A binder at this site must cover oily side chains while accommodating the charges that lie among them. The target, a NIPSNAP domain-containing protein from the TACK group of archaea, or possibly one domain of it, presents helices in which phenylalanines and methionines sit beside arginine and glutamate, along with nearby strands and a proline-rich loop.

The target sequence is: MLYIFNFNLKEYKVMEYQKFIKENEKTMVEHAPKGWKYMGTYFYVLGFGPYTAAQFWEISDYADFDTFRNHEDPTWLKLMERSMEFGTPEPTPAWLLREAGDTKITEPKKKP

The starting binder is a nanobody, numbered sequentially along its chain: EVQLVESGGGLVQAGGSLRLSCVASGISVSGFEFAWYRQPPGNERDWVATIFSEYTDYADSVKGRFTVSRDNAKNTLYLQMNSLEPEDTATYYCWDGLEEIWGQGTLVTVSS

In silico complex, binder last:
């Protein structure tokens, strides 16, 4: 499953946020909750709604939300708090996407 | 089962104070972003306040009058509302930002 944090950055903070992610991204991944795989941070470029940016994470199932909530790593929490300071104060909704099962194109298995 | 349950609403005179509570079950109030929203009669739901770890922020209309907090031992979020005005009349909701969970709301009526 793909979990997407949407957010809006303060207009004058976009370049500072990009620098923050570049400098701290590795540390963020090293201290992230178990089961949460970082996929990248992206800026919206054209016509996709009211958000400035999105951060993409991969998770396996709903139990990963409990792991996230119980994650009390001080480095993780401080990085998340610092990242909040770049954003506009009003929260933005997250999205959870599931891969459509049995729809991927796969190569046929060779028959013996 | 995951639930957020608001309480503490009621009728109060302008200039008065109320403390709202949001009791969480099935999830922890620590670990990620929570917020208070309000829906005035006949209007859309508006953001009021956000809390994430040590980070807090507020809508301009309530800054200096409202304070959001949490008690992790009681798994409860609070909204302390001081210097209440008739424009604060609304149904107040708590919201979990990780899984997009809403409470059922508690009505606050501020009389002039």
């Amino acid at each position: 499953m793909l979990y997407i944090f949407n957010f809006n950055l303060k207009e004058y903070k976009v370049m500072e946020y990009q620098k923050f992610i570049k400098e701290n991204e590795k540390t963020m991944v090293e201290h992230a909750p178990k089961g949460w795989k970082y996929m990248g941070t992206y800026f919206y470029v054209l016509g996709f709604g009211p958000y400035t940016a999105a951060q993409f994470w991969e998770i396996s199932d709903y139990a990963d939300f409990d792991t996230f909530r119980n994650h009390e790593d001080p480095t993780w929490l401080k990085l998340m708090e610092r990242s909040m300071e770049f954003g506009t104060p009003e929260p933005t909704p997250a999205w959870l996407l599931r891969e459509a099962g049995d729809t991927k194109i796969t190569e046929p298995k060779k028959k013996p | 089962e995951v639930q957020l349950v608001e309480s503490g609403g009621g009728l109060v005179q302008a200039g008065g104070s109320l403390r709202l509570s949001c009791v969480a079950s099935g999830i922890s109030v620590s670990g990620f972003e929570f917020a208070w929203y309000r829906q005035p009669p006949g209007n859309e739901r508006d953001w009021v306040a956000t809390i994430f770890s040590e980070y807090t922020d507020y809508a301009d209309s309530v800054k200096g009058r409202f304070t959001v907090s949490r008690d992790n031992a009681k798994n409860t979020l609070y909204l302390q509302m001081n210097s209440l005005e008739p424009e604060d009349t609304a149904t107040y909701y708590c919201w979990d930002g990780l899984e997009e969970i809403w409470g059922q709301g508690t009505l606050v009526t501020v009389s002039s």

All structures and binding effects described here come from calculation, with no measurement behind them. Each variant is made from the best design so far and compared with it.

The first variant changes Phe52 to Val in CDR2 and Asp96 to Trp in CDR3. Phe52 rests on the target's helical Met80, Glu81 and Met84, while Asp96 forms a salt bridge with the target's Arg69. Predicted binding is much weaker, and no reliable pose emerges. Valine may be too short to reach the methionines, and tryptophan cannot supply the lost charge, but their effects cannot be separated.

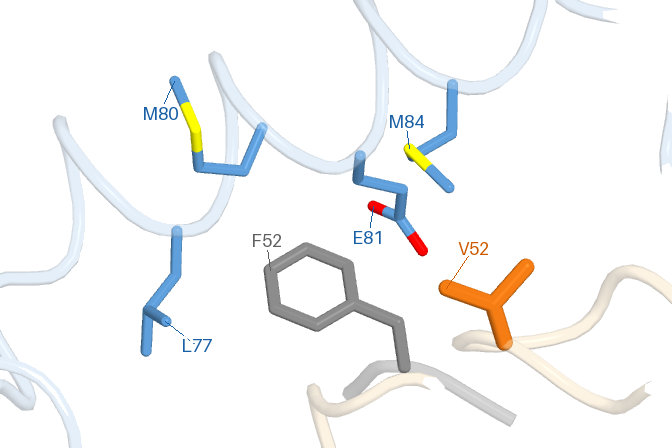
Phe52 to Val beside the target's Leu77, Met80, Glu81 and Met84, with the old side chain gray, the new one orange and target residues blue. Throughout, dashed lines are the polar contacts of just the one model drawn; some don't hold up in repeat predictions, and the text doesn't count them.

Another variant takes Gly97 to Pro and Glu100 to Ile, both in CDR3. The glycine backbone hydrogen-bonds to the target's Tyr3, and the glutamate lies against the target's Pro93 while bonding to the backbone of Ala94. The modelled interaction gets weaker. Pro97 now meets the target's Pro91 and Ile100 keeps the Pro93 contact, but both hydrogen bonds are gone. Their loss probably outweighs the gains, which include a bond from framework Tyr37 to the target's Glu90.

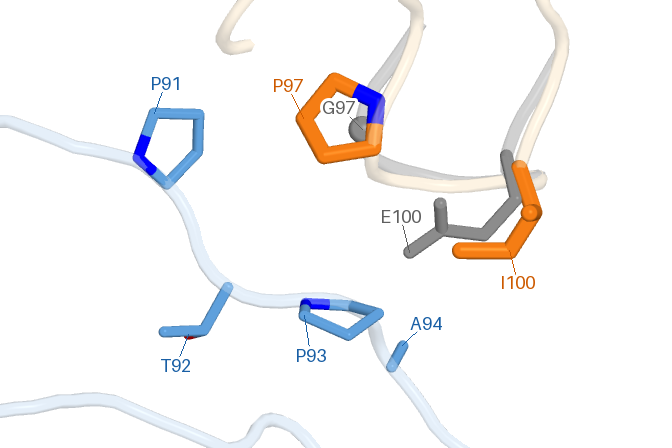
Glu100 to Ile and Gly97 to Pro, with the target's Pro91, Thr92, Pro93 and Ala94.

In CDR2, Glu54 to Ile is paired with Tyr55 to Phe. Glu54 only grazes the target's Glu81, and Tyr55 leans on its Met84. This variant is predicted to bind worse. Both new side chains reach the target's Leu77, and Phe55 also covers Met80, Glu81 and Met84. However, the pose shifts and the binder's Ile27, Glu33 and Phe52 each lose a contact, suggesting that the added nonpolar packing comes at the expense of fit elsewhere.

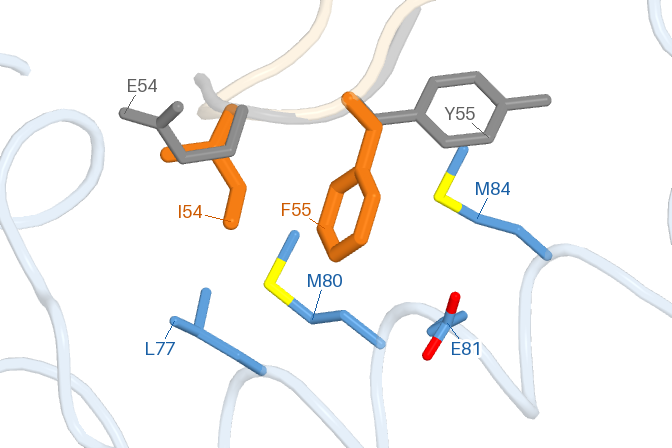
Tyr55 to Phe and Glu54 to Ile near the target's Leu77, Met80, Glu81 and Met84, with the old binder laid onto the new pose.

The next substitutions are Ser28 to Glu in CDR1 and Phe52 to Asn. The serine just brushes the target's Arg69, whereas the phenylalanine covers its Met80, Glu81 and Met84. Predicted binding is far weaker, with no dependable placement of the nanobody. A small polar amide seems a poor partner for two methionines, although Glu28 may share the responsibility.

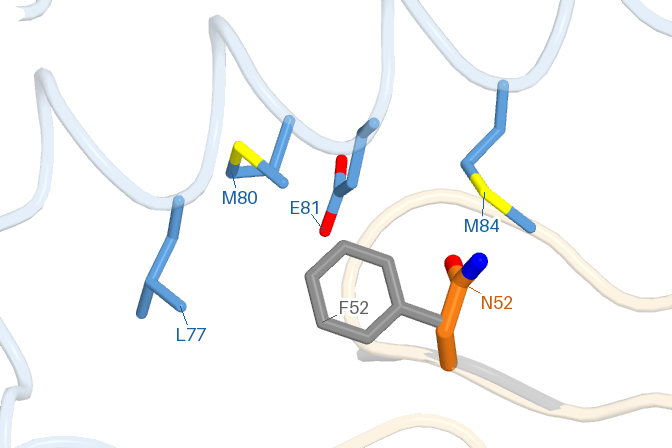
Phe52 to Asn near the target's Leu77, Met80, Glu81 and Met84, with the variant laid onto the earlier design's pose.

Ser30 to Trp in CDR1 comes with Leu98 to Val in CDR3. Ser30 hardly meets the target's Arg69, but Leu98 nestles against its Phe65, Phe68 and Arg69 and makes a backbone hydrogen bond to Tyr3. The modelled interaction gets much weaker, and the pose becomes uncertain. Valine may underfill the aromatic patch, or the bulky tryptophan may crowd CDR1.

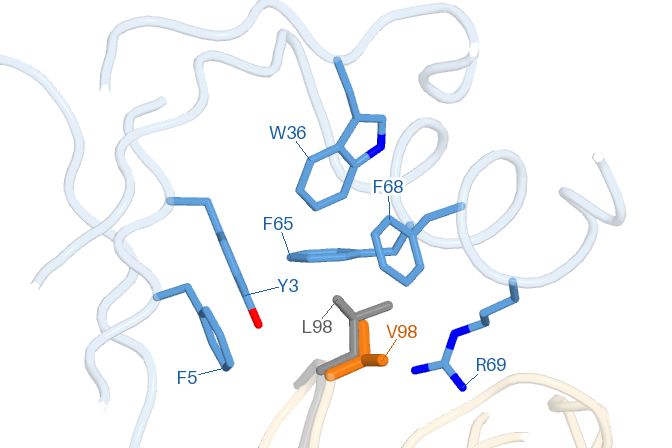
Leu98 to Val among the target's Tyr3, Phe5, Trp36, Phe65, Phe68 and Arg69.

A further variant changes Leu98 to Glu and Glu99 to Ser. Next to the leucine's aromatic patch, Glu99 lies on the target's Phe65 and forms a second salt bridge with Arg69. The nanobody is predicted to bind far worse and finds no convincing pose. Putting a carboxylate among aromatic rings is probably costly, and serine has neither the reach nor the charge of Glu99.

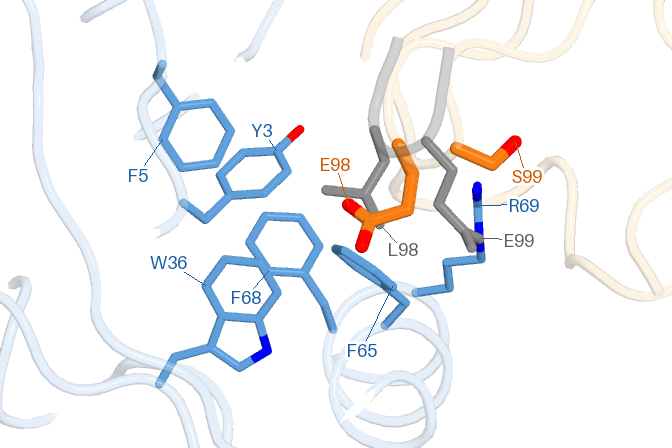
Leu98 to Glu and Glu99 to Ser near the target's Tyr3, Phe5, Trp36, Phe65, Phe68 and Arg69, with the variant laid onto the earlier design's pose.

Within CDR1, Ser28 to Thr is combined with Glu33 to Leu. Ser28 sits at the fringe of the target's Arg69, and Glu33 presses against its Met84 and Pro91. Predicted binding is stronger, and both substitutions are carried forward. Leu33 keeps the same two partners, while Thr28 lightly touches the target's Arg69 and Asn70. The likely benefit is that a methionine and a proline now face a hydrocarbon instead of a charge that prefers water, though threonine may also contribute.

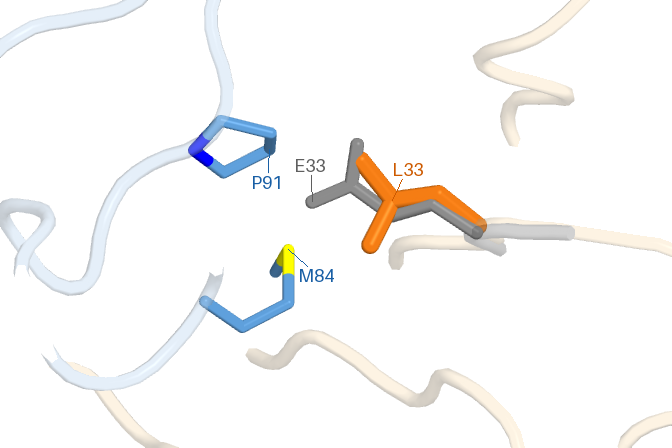
Glu33 to Leu with the target's Met84 and Pro91.

On this new background, the substitutions are Glu54 to Tyr and Glu99 to Tyr. Glu54 here makes a backbone hydrogen bond to the target's Glu81, and Glu99 engages its Phe65 and Arg69. The modelled interaction gets far weaker. Tyr54 scarcely reaches Glu81, and Tyr99 retains Phe65 without the salt bridge. The rings apparently do not compensate for the two lost polar links.

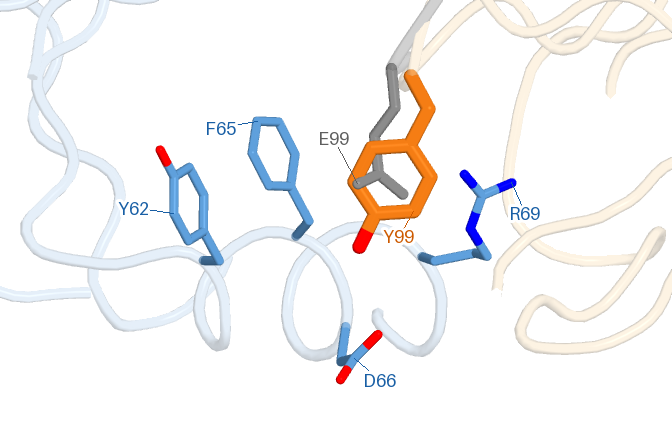
Glu99 to Tyr beside the target's Tyr62, Phe65, Asp66 and Arg69.

Phe52 to Ala is then tested with Asp96 to Thr. In this design the ring rests on the target's Met80 and Glu81, and the aspartate pairs with its Arg69. The variant is predicted to bind much worse. Neither new residue holds a lasting contact, and the binder's Phe32 loses the target's Phe5. Scattered new contacts elsewhere seem unable to replace the helix packing and the salt bridge.

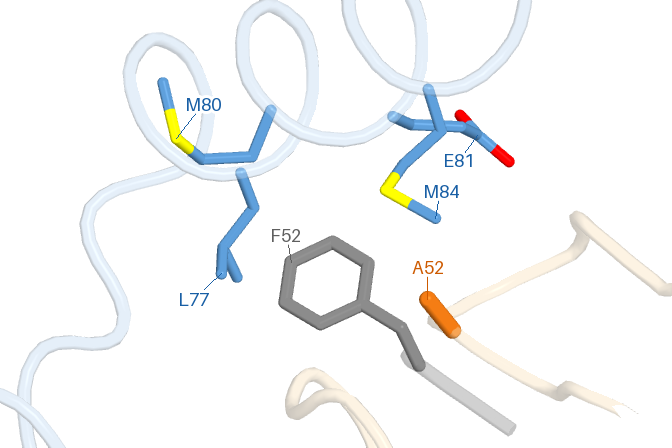
Phe52 to Ala near the target's Leu77, Met80, Glu81 and Met84.

Thr28 to Asp accompanies Glu99 to Trp. The threonine skims the target's Arg69 and Asn70, while the glutamate holds Phe65 and the Arg69 salt bridge. Predicted binding is weaker. Asp28 stays peripheral, and Trp99 lies against the target's Tyr62 and Phe65 but gives up the ion pair. As with tyrosine, an aromatic ring appears to be worth less here than the negative charge.

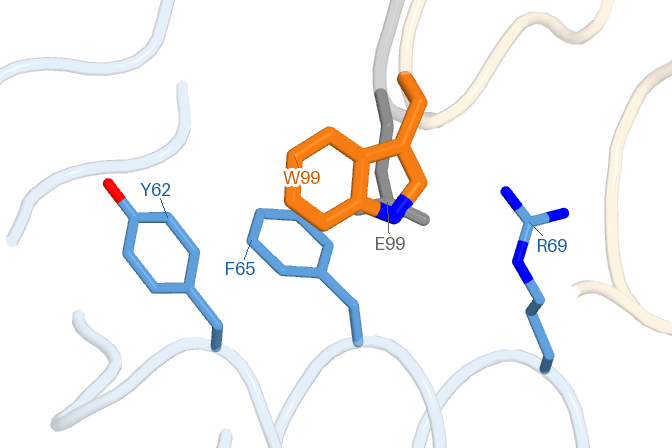
Glu99 to Trp with the target's Tyr62, Phe65 and Arg69.

Another pairing is Ala35 to Gly in CDR1 and Glu54 to Ser. Ala35 makes only a glancing contact with the target's Pro91, and Glu54 bonds to its Glu81 through the backbone. The modelled interaction is essentially unchanged, so neither is kept. Gly35 has no persistent contact, while Ser54 preserves the backbone bond and adds another hydrogen bond to Glu81. Either both effects are small or they cancel.

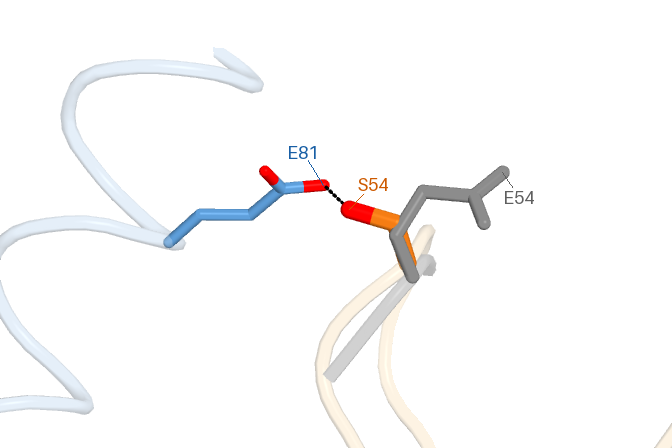
Glu54 to Ser beside the target's Glu81.

In CDR2, Phe52 to Leu is joined by Glu54 to Lys. The phenylalanine contacts the target's Met80 and Glu81, and the glutamate has its backbone bond to Glu81. This variant is predicted to bind better and becomes the best design so far. Leu52 reaches the target's Met84 as well, and Lys54 maintains the backbone bond without forming a salt bridge. Leucine plausibly keeps the nonpolar reach that valine, asparagine and alanine lack, while lysine may help by removing a negative charge from an acidic helix face.

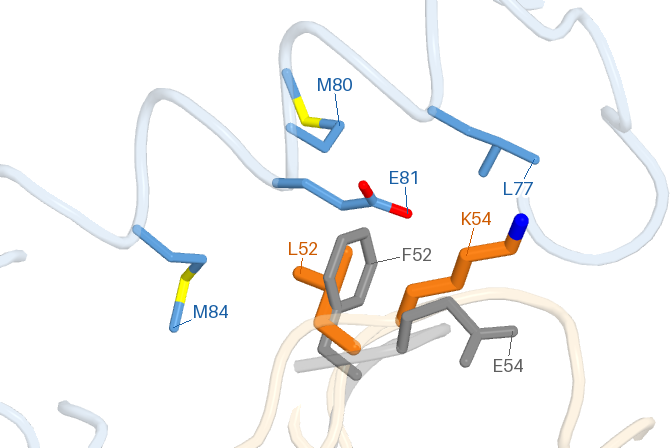
Phe52 to Leu and Glu54 to Lys along the target's Leu77, Met80, Glu81 and Met84.

The following variant returns Leu52 to Phe and changes Glu99 to Ile. Leu52 spans the target's Met80, Glu81 and Met84, and Glu99 lies against its Phe65 and salt-bridged Arg69. The modelled interaction gets weaker. Phe52 touches the same three residues, but Ile99 keeps only Phe65. The missing salt bridge is the likelier cause, which leaves leucine's advantage over phenylalanine unsettled.

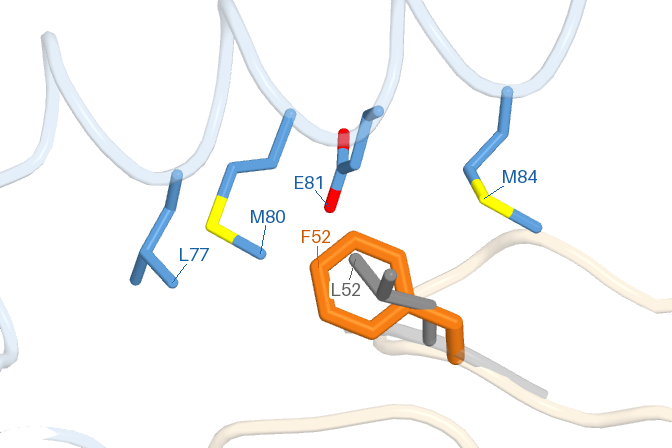
Leu52 to Phe against the target's Leu77, Met80, Glu81 and Met84.

Tyr55 to Val is tried alongside Ile101 to Thr in CDR3. The tyrosine covers the target's Glu81 and Met84, whereas the isoleucine is only marginally in touch with its Arg69. Predicted binding is weaker. Val55 retains Glu81 alone, and Thr101 has no regular partner. The binder's Leu33 also loses Met84 and Lys54 loses its backbone bond, so the tyrosine may help seat its neighbours on the helix.

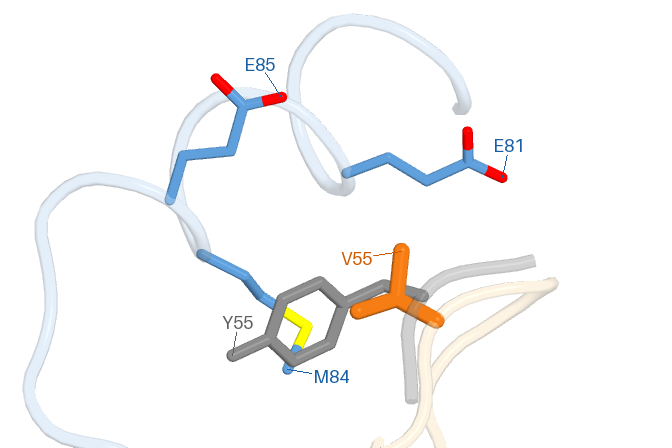
Tyr55 to Val near the target's Glu81, Met84 and Glu85.

Phe34 to Leu in CDR1 is combined with Lys54 to Arg. Phe34 has slight contact with the target's Arg69, and the Lys54 backbone bonds to its Glu81. Predicted binding stays about the same, and the best design so far stands. Leu34 makes no consistent contact, while Arg54 keeps the bond and adds packing and a salt bridge with Glu81. Water may compete for this ion pair, or Leu34 may offset its benefit.

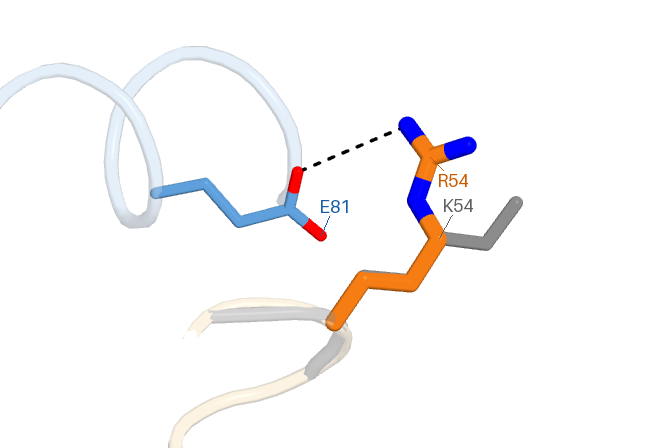
Lys54 to Arg beside the target's Glu81.

At adjacent CDR1 positions, a variant changes Ser30 to Gly and Gly31 to Pro. Ser30 grazes the target's Arg69 and Glu72, and Gly31 its Phe68 and Arg69. The modelled interaction gets stronger, and both substitutions are kept. Pro31 settles against the target's Glu72 and Leu77, while Gly30 remains peripheral and the binder's Leu33 loses Met84. Proline probably adds packing and stiffens the loop, with glycine perhaps easing the turn beside it.

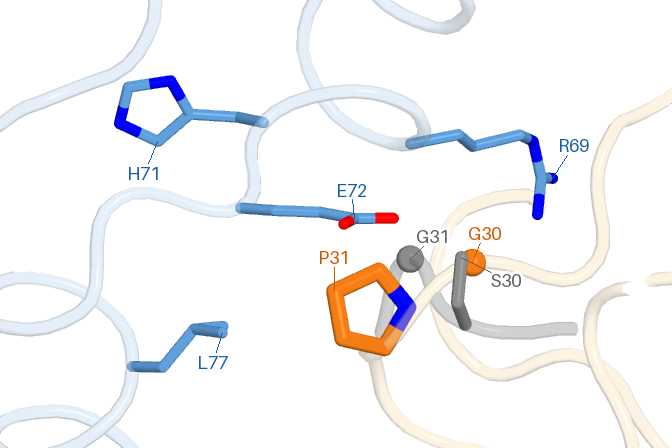
Gly31 to Pro and Ser30 to Gly near the target's Arg69, His71, Glu72 and Leu77.

This is the best design overall, carrying Thr28, Gly30, Pro31, Leu33, Leu52 and Lys54. It is predicted to bind far better than the starting nanobody, with a confidently modelled interface in which Thr28 now hydrogen-bonds to the target's Asn70.

Its sequence is: EVQLVESGGGLVQAGGSLRLSCVASGITVGPFLFAWYRQPPGNERDWVATILSKYTDYADSVKGRFTVSRDNAKNTLYLQMNSLEPEDTATYYCWDGLEEIWGQGTLVTVSS

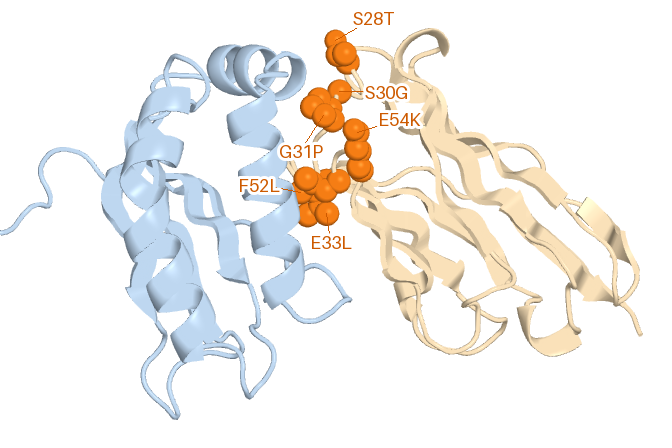
The final complex, with the target pale blue, the binder pale orange and the side chains that differ from the start shown as orange spheres.

The predictions favor a binder that covers this target's nonpolar patches while pairing with its Arg69, although every substitution was tested with a partner and individual roles remain inferences. The binder's Leu98 and Phe32 cover the aromatic patch around the target's Phe68, and acidic side chains at binder positions 96 and 99 engage the arginine. The target's Met80 and Met84 helix suits leucine or phenylalanine at binder position 52, supported by Tyr55. Along the target's Pro89 to Ala94 loop, the favored arrangement has Leu33, Trp47 and Trp95 of the binder against Pro91, and Glu100 bonding to the backbone. In CDR1, the Gly30 and Pro31 pair is favored near the target's Leu77.

Binder position 54 accepts several polar side chains that preserve its backbone bond to the target's Glu81. The predictions argue against small or polar residues at binder position 52, shortening or charging Leu98, and trading the acidic residues of CDR3 for uncharged ones, even when the replacement offers more packing.